The starting design is a nanobody modelled against a MerR family transcriptional regulator from Actinomycetota, with all three CDRs resting on a largely hydrophobic patch. All structures and effects on binding described here are computational predictions, not measurements.

Target sequence: MGRAADLLGVQPAFLRSLDAAGLLTPDRSAGGQRRYSRAELTLAIRVRELLDQNMPLIAAIRIVSLEHQLAVAHQRITHLEHNTDSPHNTPTNPDTATH

Starting nanobody: EVQLVESGGGLVQAGESLRLSCAASGSIHLILSMGWYRQPPGKQREGVAAINLFEFETYAESVKGRFAISKANAKNTVYLQMNSLRPEDTAVYYCKVTTFFSEYWGQGTQVTVSS

Co-folded model of the target and the binder:
Amino acid sequence: MGRAADLLGVQPAFLRSLDAAGLLTPDRSAGGQRRYSRAELTLAIRVRELLDQNMPLIAAIRIVSLEHQLAVAHQRITHLEHNTDSPHNTPTNPDTATH
Amino acid sequence: EVQLVESGGGLVQAGESLRLSCAASGSIHLILSMGWYRQPPGKQREGVAAINLFEFETYAESVKGRFAISKANAKNTVYLQMNSLRPEDTAVYYCKVTTFFSEYWGQGTQVTVSS
Repeated sequence: MGRAADLLGVQPAFLRSLDAAGLLTPDRSAGGQRRYSRAELTLAIRVRELLDQNMPLIAAIRIVSLEHQLAVAHQRITHLEHNTDSPHNTPTNPDTATH
Repeated sequence: EVQLVESGGGLVQAGESLRLSCAASGSIHLILSMGWYRQPPGKQREGVAAINLFEFETYAESVKGRFAISKANAKNTVYLQMNSLRPEDTAVYYCKVTTFFSEYWGQGTQVTVSS
């Protein structure tokens, strides 16, 4: 926990506070130590950045959650637009080549 | 004040499925996590599954691959799909909701799986 947090520039105590609030879902190692995924650490770093801009914690958490949901929605829209903007292309099975 | 309404429990045969739901209502500001705990007969309450604000899911090892948690944000509702039920899944299942300010627990719903 501490070494991974130090490498990503977040304090272990900050990660624990997010965990206690139910925002992180640490996996357990064989020794019962808490482990956080890169995705969780990335979101925690984003929350920390907003706090450093004097944003209240509840607002920072809400903004990061909304940013995440928006990114997912944009990916879904892009996928749907790609499917509707790509006319149906029935693969043609070429007849046997002459050689 | 947050109130939790659990539903979906009951008596089923081994191998069958149940879906639990838990709807949160009242003065809700920001739900950070929703999840399910269970207390088997004569044993301590244990975590089953949870889903957080970022949709990260956690499962107890004994239920991975059989249970699936999901939520409906517009309804402040969490669901637990329980497939391939076993007699050892027999327990009182409790919903837990964590907001920024407090934790809330449901009253519990009985799930009984007969062999």

Residues are numbered sequentially along each chain, not by an antibody scheme. In CDR1, Leu30 lies against target Ile58, Leu32 against Ala21 and Leu23, and Ser33 against Gly22. In CDR2, Asn52 hydrogen-bonds to the backbone of target Leu23, Leu53 meets Leu23 and Ser65, and Thr58 touches Thr25. Binder Phe54 sits among target Leu23, Leu43, Val64 and Ser65, while binder Phe56 covers Ala39, Glu40 and Leu43. From CDR3, Phe100 reaches target Leu57, Ile58 and Ile61.

Each design is made from, and compared with, the best so far, called the incumbent.

## Design 1: E57I

The CDR2 mutation E57I leaves predicted affinity essentially unchanged. Binder Glu57 has no consistent contact with the target, and isoleucine only grazes target Thr25. Added hydrophobic surface presumably earns little where there is almost nothing to bury it against. The starting design remains the incumbent.

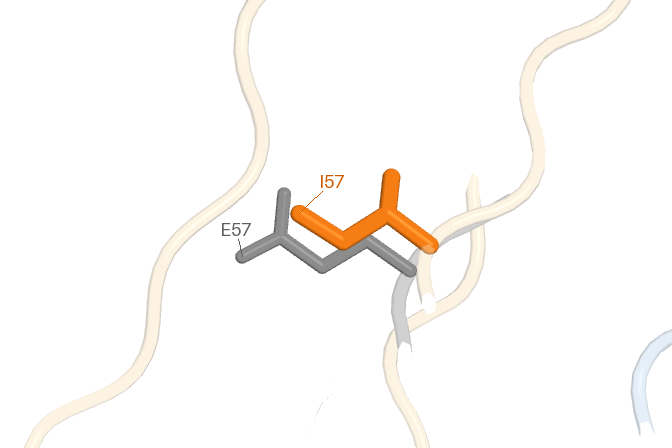
E57I, with the old side chain gray and the new one orange; target residues, blue in close-ups, are too distant to appear here. Each close-up shows one of several predicted models, with close polar atoms joined by dashes; some don't hold up in repeat predictions, and the text doesn't count them.

## Design 2: L32F, F54R

Together, L32F and F54R are predicted to weaken binding. Binder Leu32 and Phe54 both touch target Leu23 in the incumbent, but the variant cannot be placed reliably, so its contacts are unknown. Arginine may bring a charge into nonpolar surroundings, or phenylalanine may crowd the site of Leu32. Neither is kept.

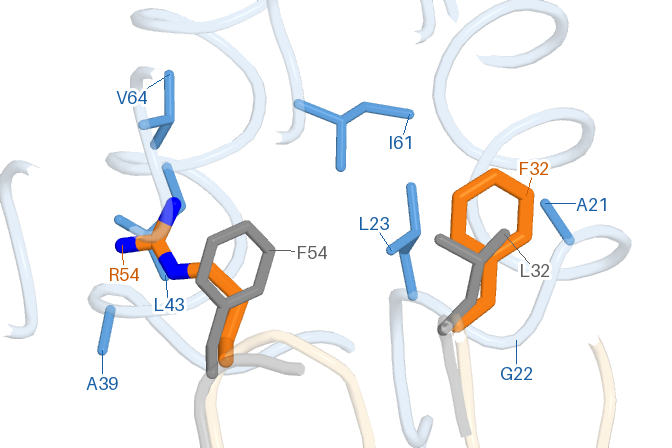
F54R and L32F, overlaid on the incumbent's pose near target Ala21, Leu23, Leu43 and Val64.

## Design 3: L32E, S33N, L53W, F56Y

The combination of L32E, S33N, L53W and F56Y underperforms in silico and is dropped. No dependable binding mode emerges. The binder leucines that flank target Leu23 become a carboxylate and a bulky indole, either of which could disturb the packing, but their effects cannot be separated from those of S33N and F56Y.

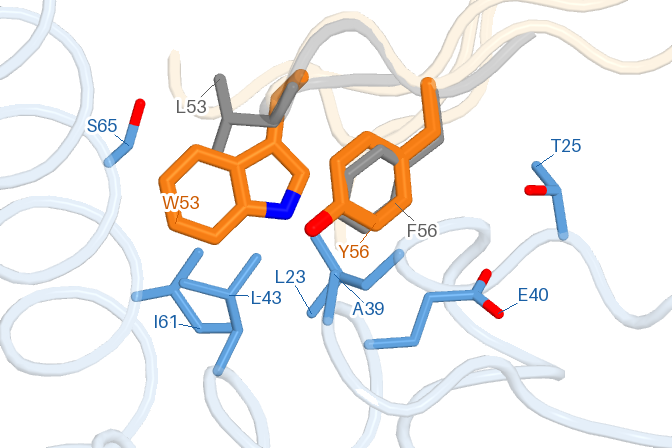
L53W and F56Y, superimposed on the incumbent's pose beside target Leu23, Glu40, Leu43 and Ser65.

## Design 4: L32S, S33A, L53I, F56M

With L32S, S33A, L53I and F56M, predicted affinity falls, and the incumbent stays. The new interface is too uncertain to interpret. Serine is probably too small and polar to replace Leu32 against target Ala21 and Leu23, although a grouped result cannot single out any mutation.

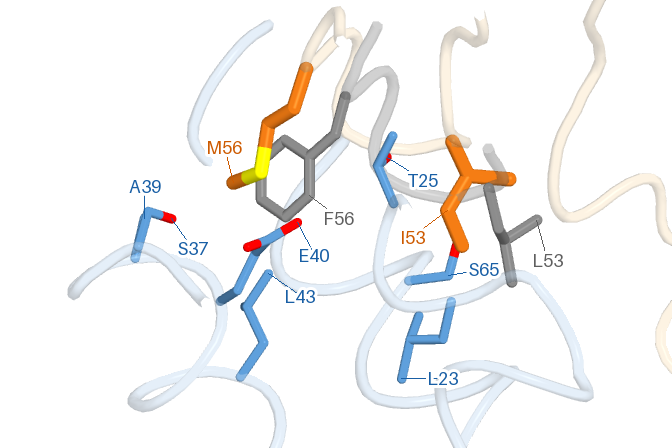
F56M and L53I, with target Leu23, Glu40, Leu43 and Ser65.

## Design 5: F56L, F100L

Pairing F56L with F100L gives a predicted loss, and the pair is discarded. The original rings cover separate patches, around target Leu43 and Ile58 respectively, and the variant has no well-defined position. Leucine preserves hydrophobicity but offers less surface, which could matter at either site.

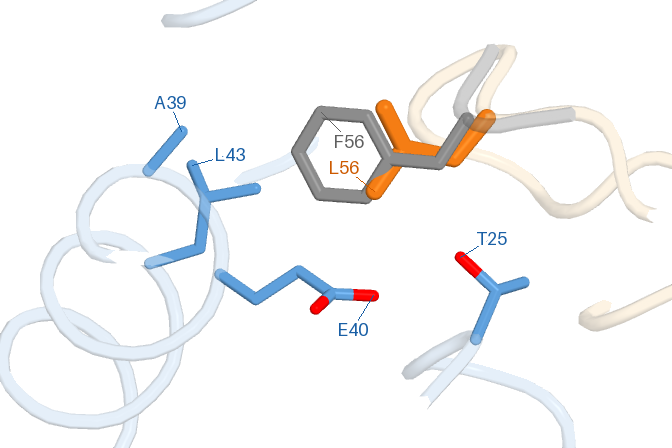
F56L beside target Thr25, Ala39, Glu40 and Leu43.

## Design 6: L30V, F56N, T98I, F100M

When L30V, F56N, T98I and F100M are combined, predicted affinity falls. In the incumbent, Leu30 and Phe100 share target Ile58, Phe56 reaches target Leu43, and Thr98 only brushes target Ala21. Trimming several nonpolar side chains plausibly costs packing, but there is no trustworthy complex to confirm it. None of the mutations is retained.

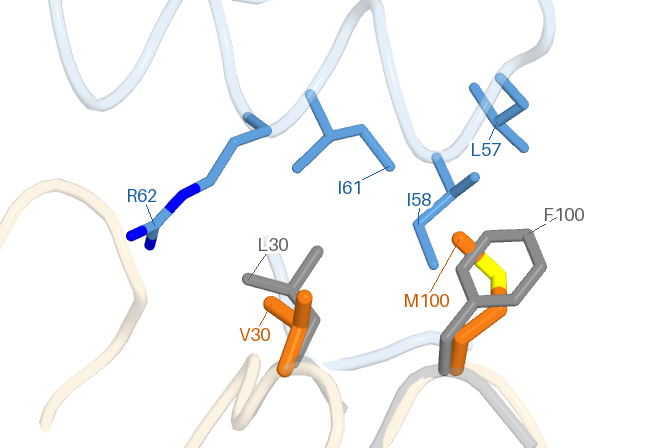
F100M and L30V, laid over the incumbent's pose near target Leu57, Ile58, Ile61 and Arg62.

## Design 7: S33H

On its own, S33H is predicted to strengthen binding. Binder Ser33 touches only target Gly22, whereas histidine keeps that contact and extends to Pro26. Glycine leaves the backbone of this target loop accessible, and the larger side chain probably covers the loop more fully. This design becomes the incumbent.

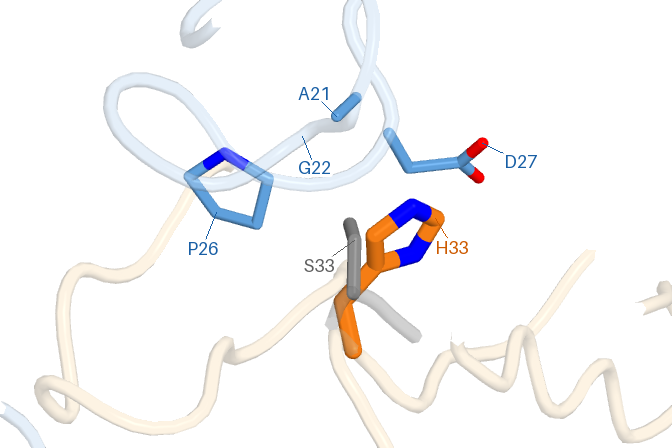
S33H with target Ala21, Gly22, Pro26 and Asp27.

## Design 8: F54S, F56Q

Introducing F54S and F56Q brings a large predicted loss. In the incumbent, Phe54 nestles among target Leu23, Leu43, Val64, Ser65 and His68, with its backbone hydrogen-bonded to His68, and binder Phe56 also leans on Leu43. The variant finds no convincing placement and is dropped. Replacing both rings with polar groups likely strips away the hydrophobic centre of the interface.

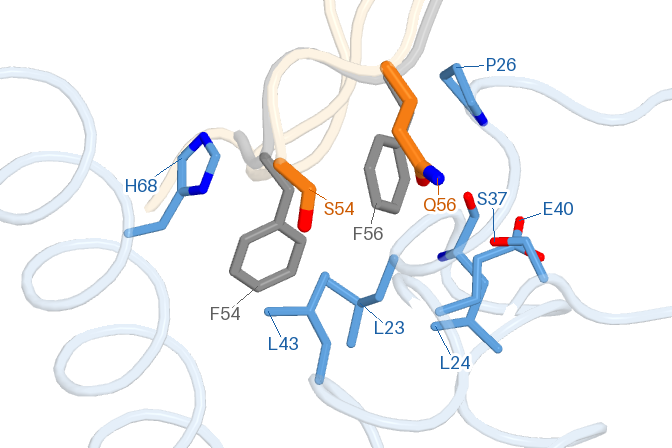
F54S and F56Q, overlaid on the incumbent's pose near target Leu23, Glu40, Leu43 and His68.

## Design 9: F100L

Made alone, F100L underperforms in silico, so Phe100 stays. Its ring spans target Leu57, Ile58 and Ile61, while the leucine variant's contacts cannot be assigned. This helical surface appears to prefer a broad aromatic side chain, and the mutation could be enough to explain Design 5.

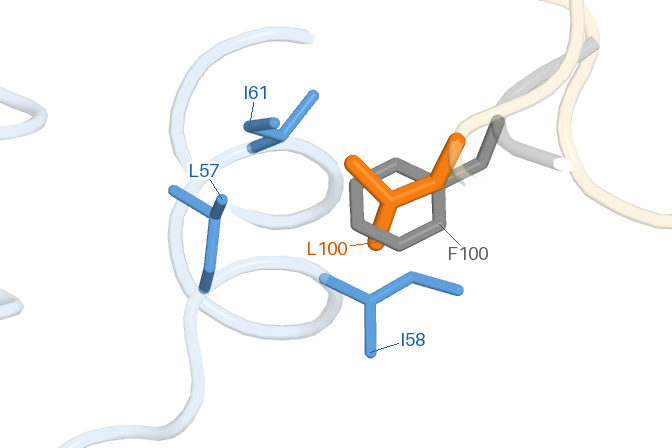
F100L beside target Leu57, Ile58 and Ile61.

## Design 10: L53I, T58K

With L53I and T58K, predicted affinity rises sharply. Binder Leu53 touches only target Ser65 in the incumbent, and isoleucine adds Ile61. Binder position 58 shifts from target Pro26 to Thr25. Elsewhere in the binder, Leu32 gains target Ile61, His33 hydrogen-bonds to the backbone of Ala21, and Asn52 settles against Leu23, while Phe54 gives up its packing against His68.

Such widespread changes suggest that the loops reseat, perhaps around the β-branched isoleucine, though neither mutation is tested alone. Both pass into the new incumbent, even though L53I was also part of the predicted loss in Design 4.

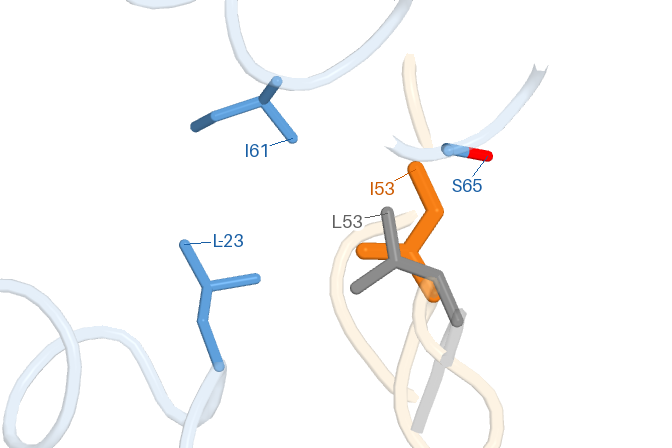
L53I with target Leu23, Ile61 and Ser65.

## Design 11: L32T, F56L

L32T combined with F56L is predicted to weaken binding greatly, and the incumbent stands. Binder Leu32 now bridges target Leu23 and Ile61, and Phe56 still covers target Ala39, Glu40 and Leu43. With no reliable model of the new complex, this design alone cannot show which change matters.

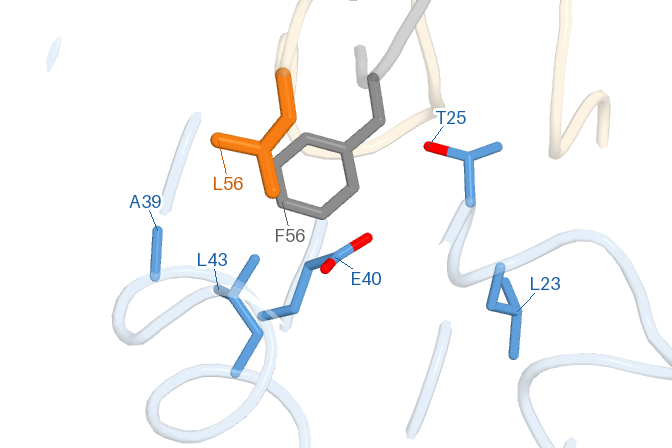
F56L near target Leu23, Ala39, Glu40 and Leu43.

## Design 12: L32T

L32T by itself produces a large predicted loss. Threonine still touches target Leu23 but no longer reaches Ile61, and binder His33 loses its hydrogen bond to the backbone of target Ala21. Leucine seems to have the length and nonpolar shape to link the target's loop and helix, and it is kept. The outcome of Design 11 therefore need not come from F56L.

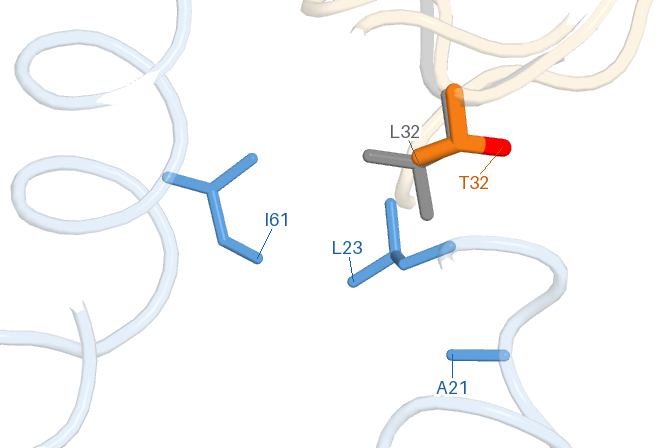
L32T with target Ala21, Leu23 and Ile61.

## Design 13: H33Q, N52T, F56L, E103S

The design carrying H33Q, N52T, F56L and E103S outperforms the incumbent in silico and replaces it. Binder Gln33 hydrogen-bonds to the target backbone at Gly22, where histidine used Ala21. Binder Thr52 gives up asparagine's bond to Gly22, keeps the one to Leu23, and adds packing against target Leu24. Binder Leu56 also reaches Leu24, leaving Ala39 but holding Glu40 and Leu43.

The unmutated binder Glu55 now lies against target His68 and hydrogen-bonds to it. Position 103 makes no lasting contact before or after. A closer fit to the target loop is a reasonable explanation, but the credit here belongs to the group.

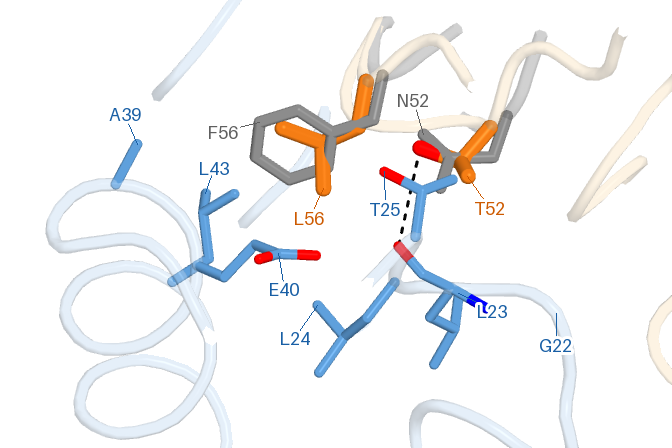
F56L and N52T with target Gly22, Leu23, Leu24, Glu40 and Leu43.

## Design 14: L56M, K58T

After L56M and K58T, predicted affinity falls steeply, and neither is adopted. Binder Leu56 fits against target Leu24, Glu40 and Leu43, while Lys58 lies along target Thr25 and hydrogen-bonds to the backbone of Pro26. The variant's placement is uncertain. Threonine is probably too short for that bond, and flexible methionine may fit less snugly than leucine.

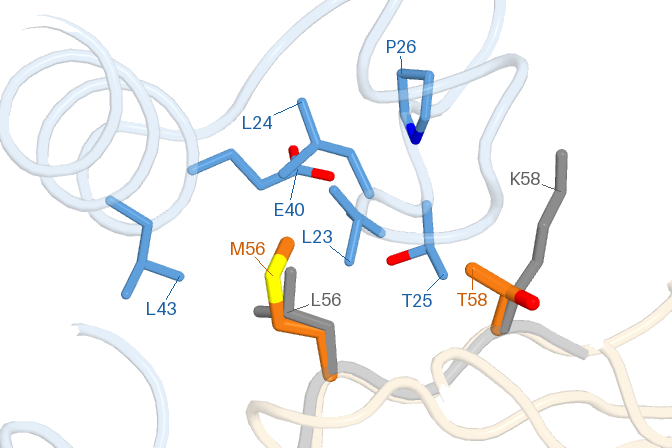
L56M and K58T, superimposed on the incumbent's pose near target Leu24, Thr25, Pro26 and Leu43.

## Design 15: T52N

The reversion T52N is predicted to weaken binding substantially. Asparagine regains its hydrogen bond to the backbone of target Gly22 but lacks threonine's contact with Leu24. In the rest of the binder, Gln33 loses its own bond to Gly22, Glu55 its bond to target His68, and Leu56 its contact with target Leu43.

Asn52 and Gln33 may compete for the same stretch of backbone, so that a bond gained locally costs more elsewhere. This isolates the value of Thr52 among its present neighbours, and it stays.

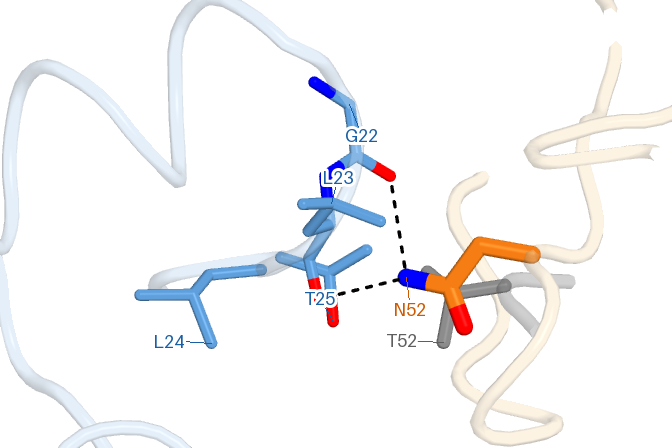
T52N beside target Gly22, Leu23, Leu24 and Thr25.

## Design 16: Q33N, L56Y

Q33N with L56Y underperforms by a wide margin in silico and is not kept. Binder Asn33 preserves the bond to target Gly22. Tyrosine keeps target Glu40 and Leu43 and trades Leu24 for Thr25 and Ala39, while binder Glu55 parts from target His68. The larger ring may displace CDR2, although the shorter side chain at position 33 could also contribute.

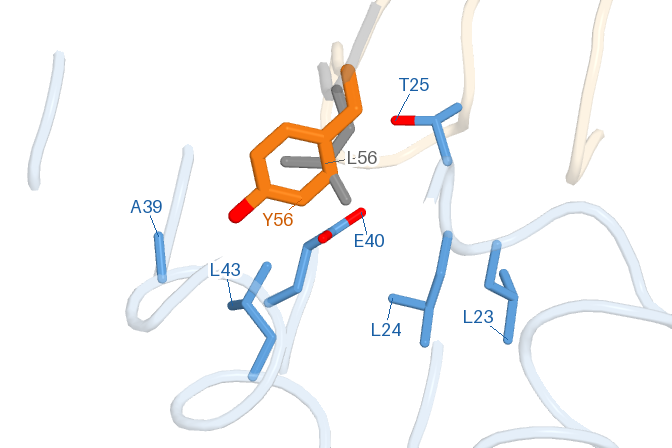
L56Y with target Leu24, Thr25, Ala39, Glu40 and Leu43.

## The resulting nanobody

Design 13 is the best overall, with a large predicted gain over the start and a confidently modelled interface. It carries S33Q, N52T, L53I, F56L, T58K and E103S.

Final sequence: EVQLVESGGGLVQAGESLRLSCAASGSIHLILQMGWYRQPPGKQREGVAAITIFELEKYAESVKGRFAISKANAKNTVYLQMNSLRPEDTAVYYCKVTTFFSSYWGQGTQVTVSS

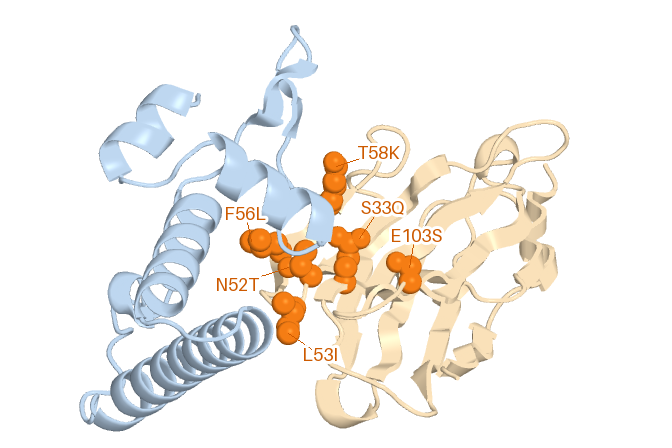
The final complex, with the target pale blue, the binder pale orange and side chains that differ from the start as orange spheres.

The predictions favor a binder that covers target Leu23, Leu43, Ile58 and Ile61 with well-fitted hydrophobic side chains. Single mutations support leucine at binder position 32 and phenylalanine at 100, while grouped mutations point to isoleucine at 53, phenylalanine at 54 and leucine at 56.

Around this core, they favor polar side chains that reach the target's loop backbone from Gly22 to Pro26: most clearly binder Thr52, accompanied by Gln33 and Lys58, with Glu55 free to meet target His68. Binder positions 57 and 103 contribute little direct contact. The changes to avoid, on these predictions, are shorter or polar residues at 32, polar or charged ones at 54, loss of the ring at 100, and asparagine at 52 alongside Gln33.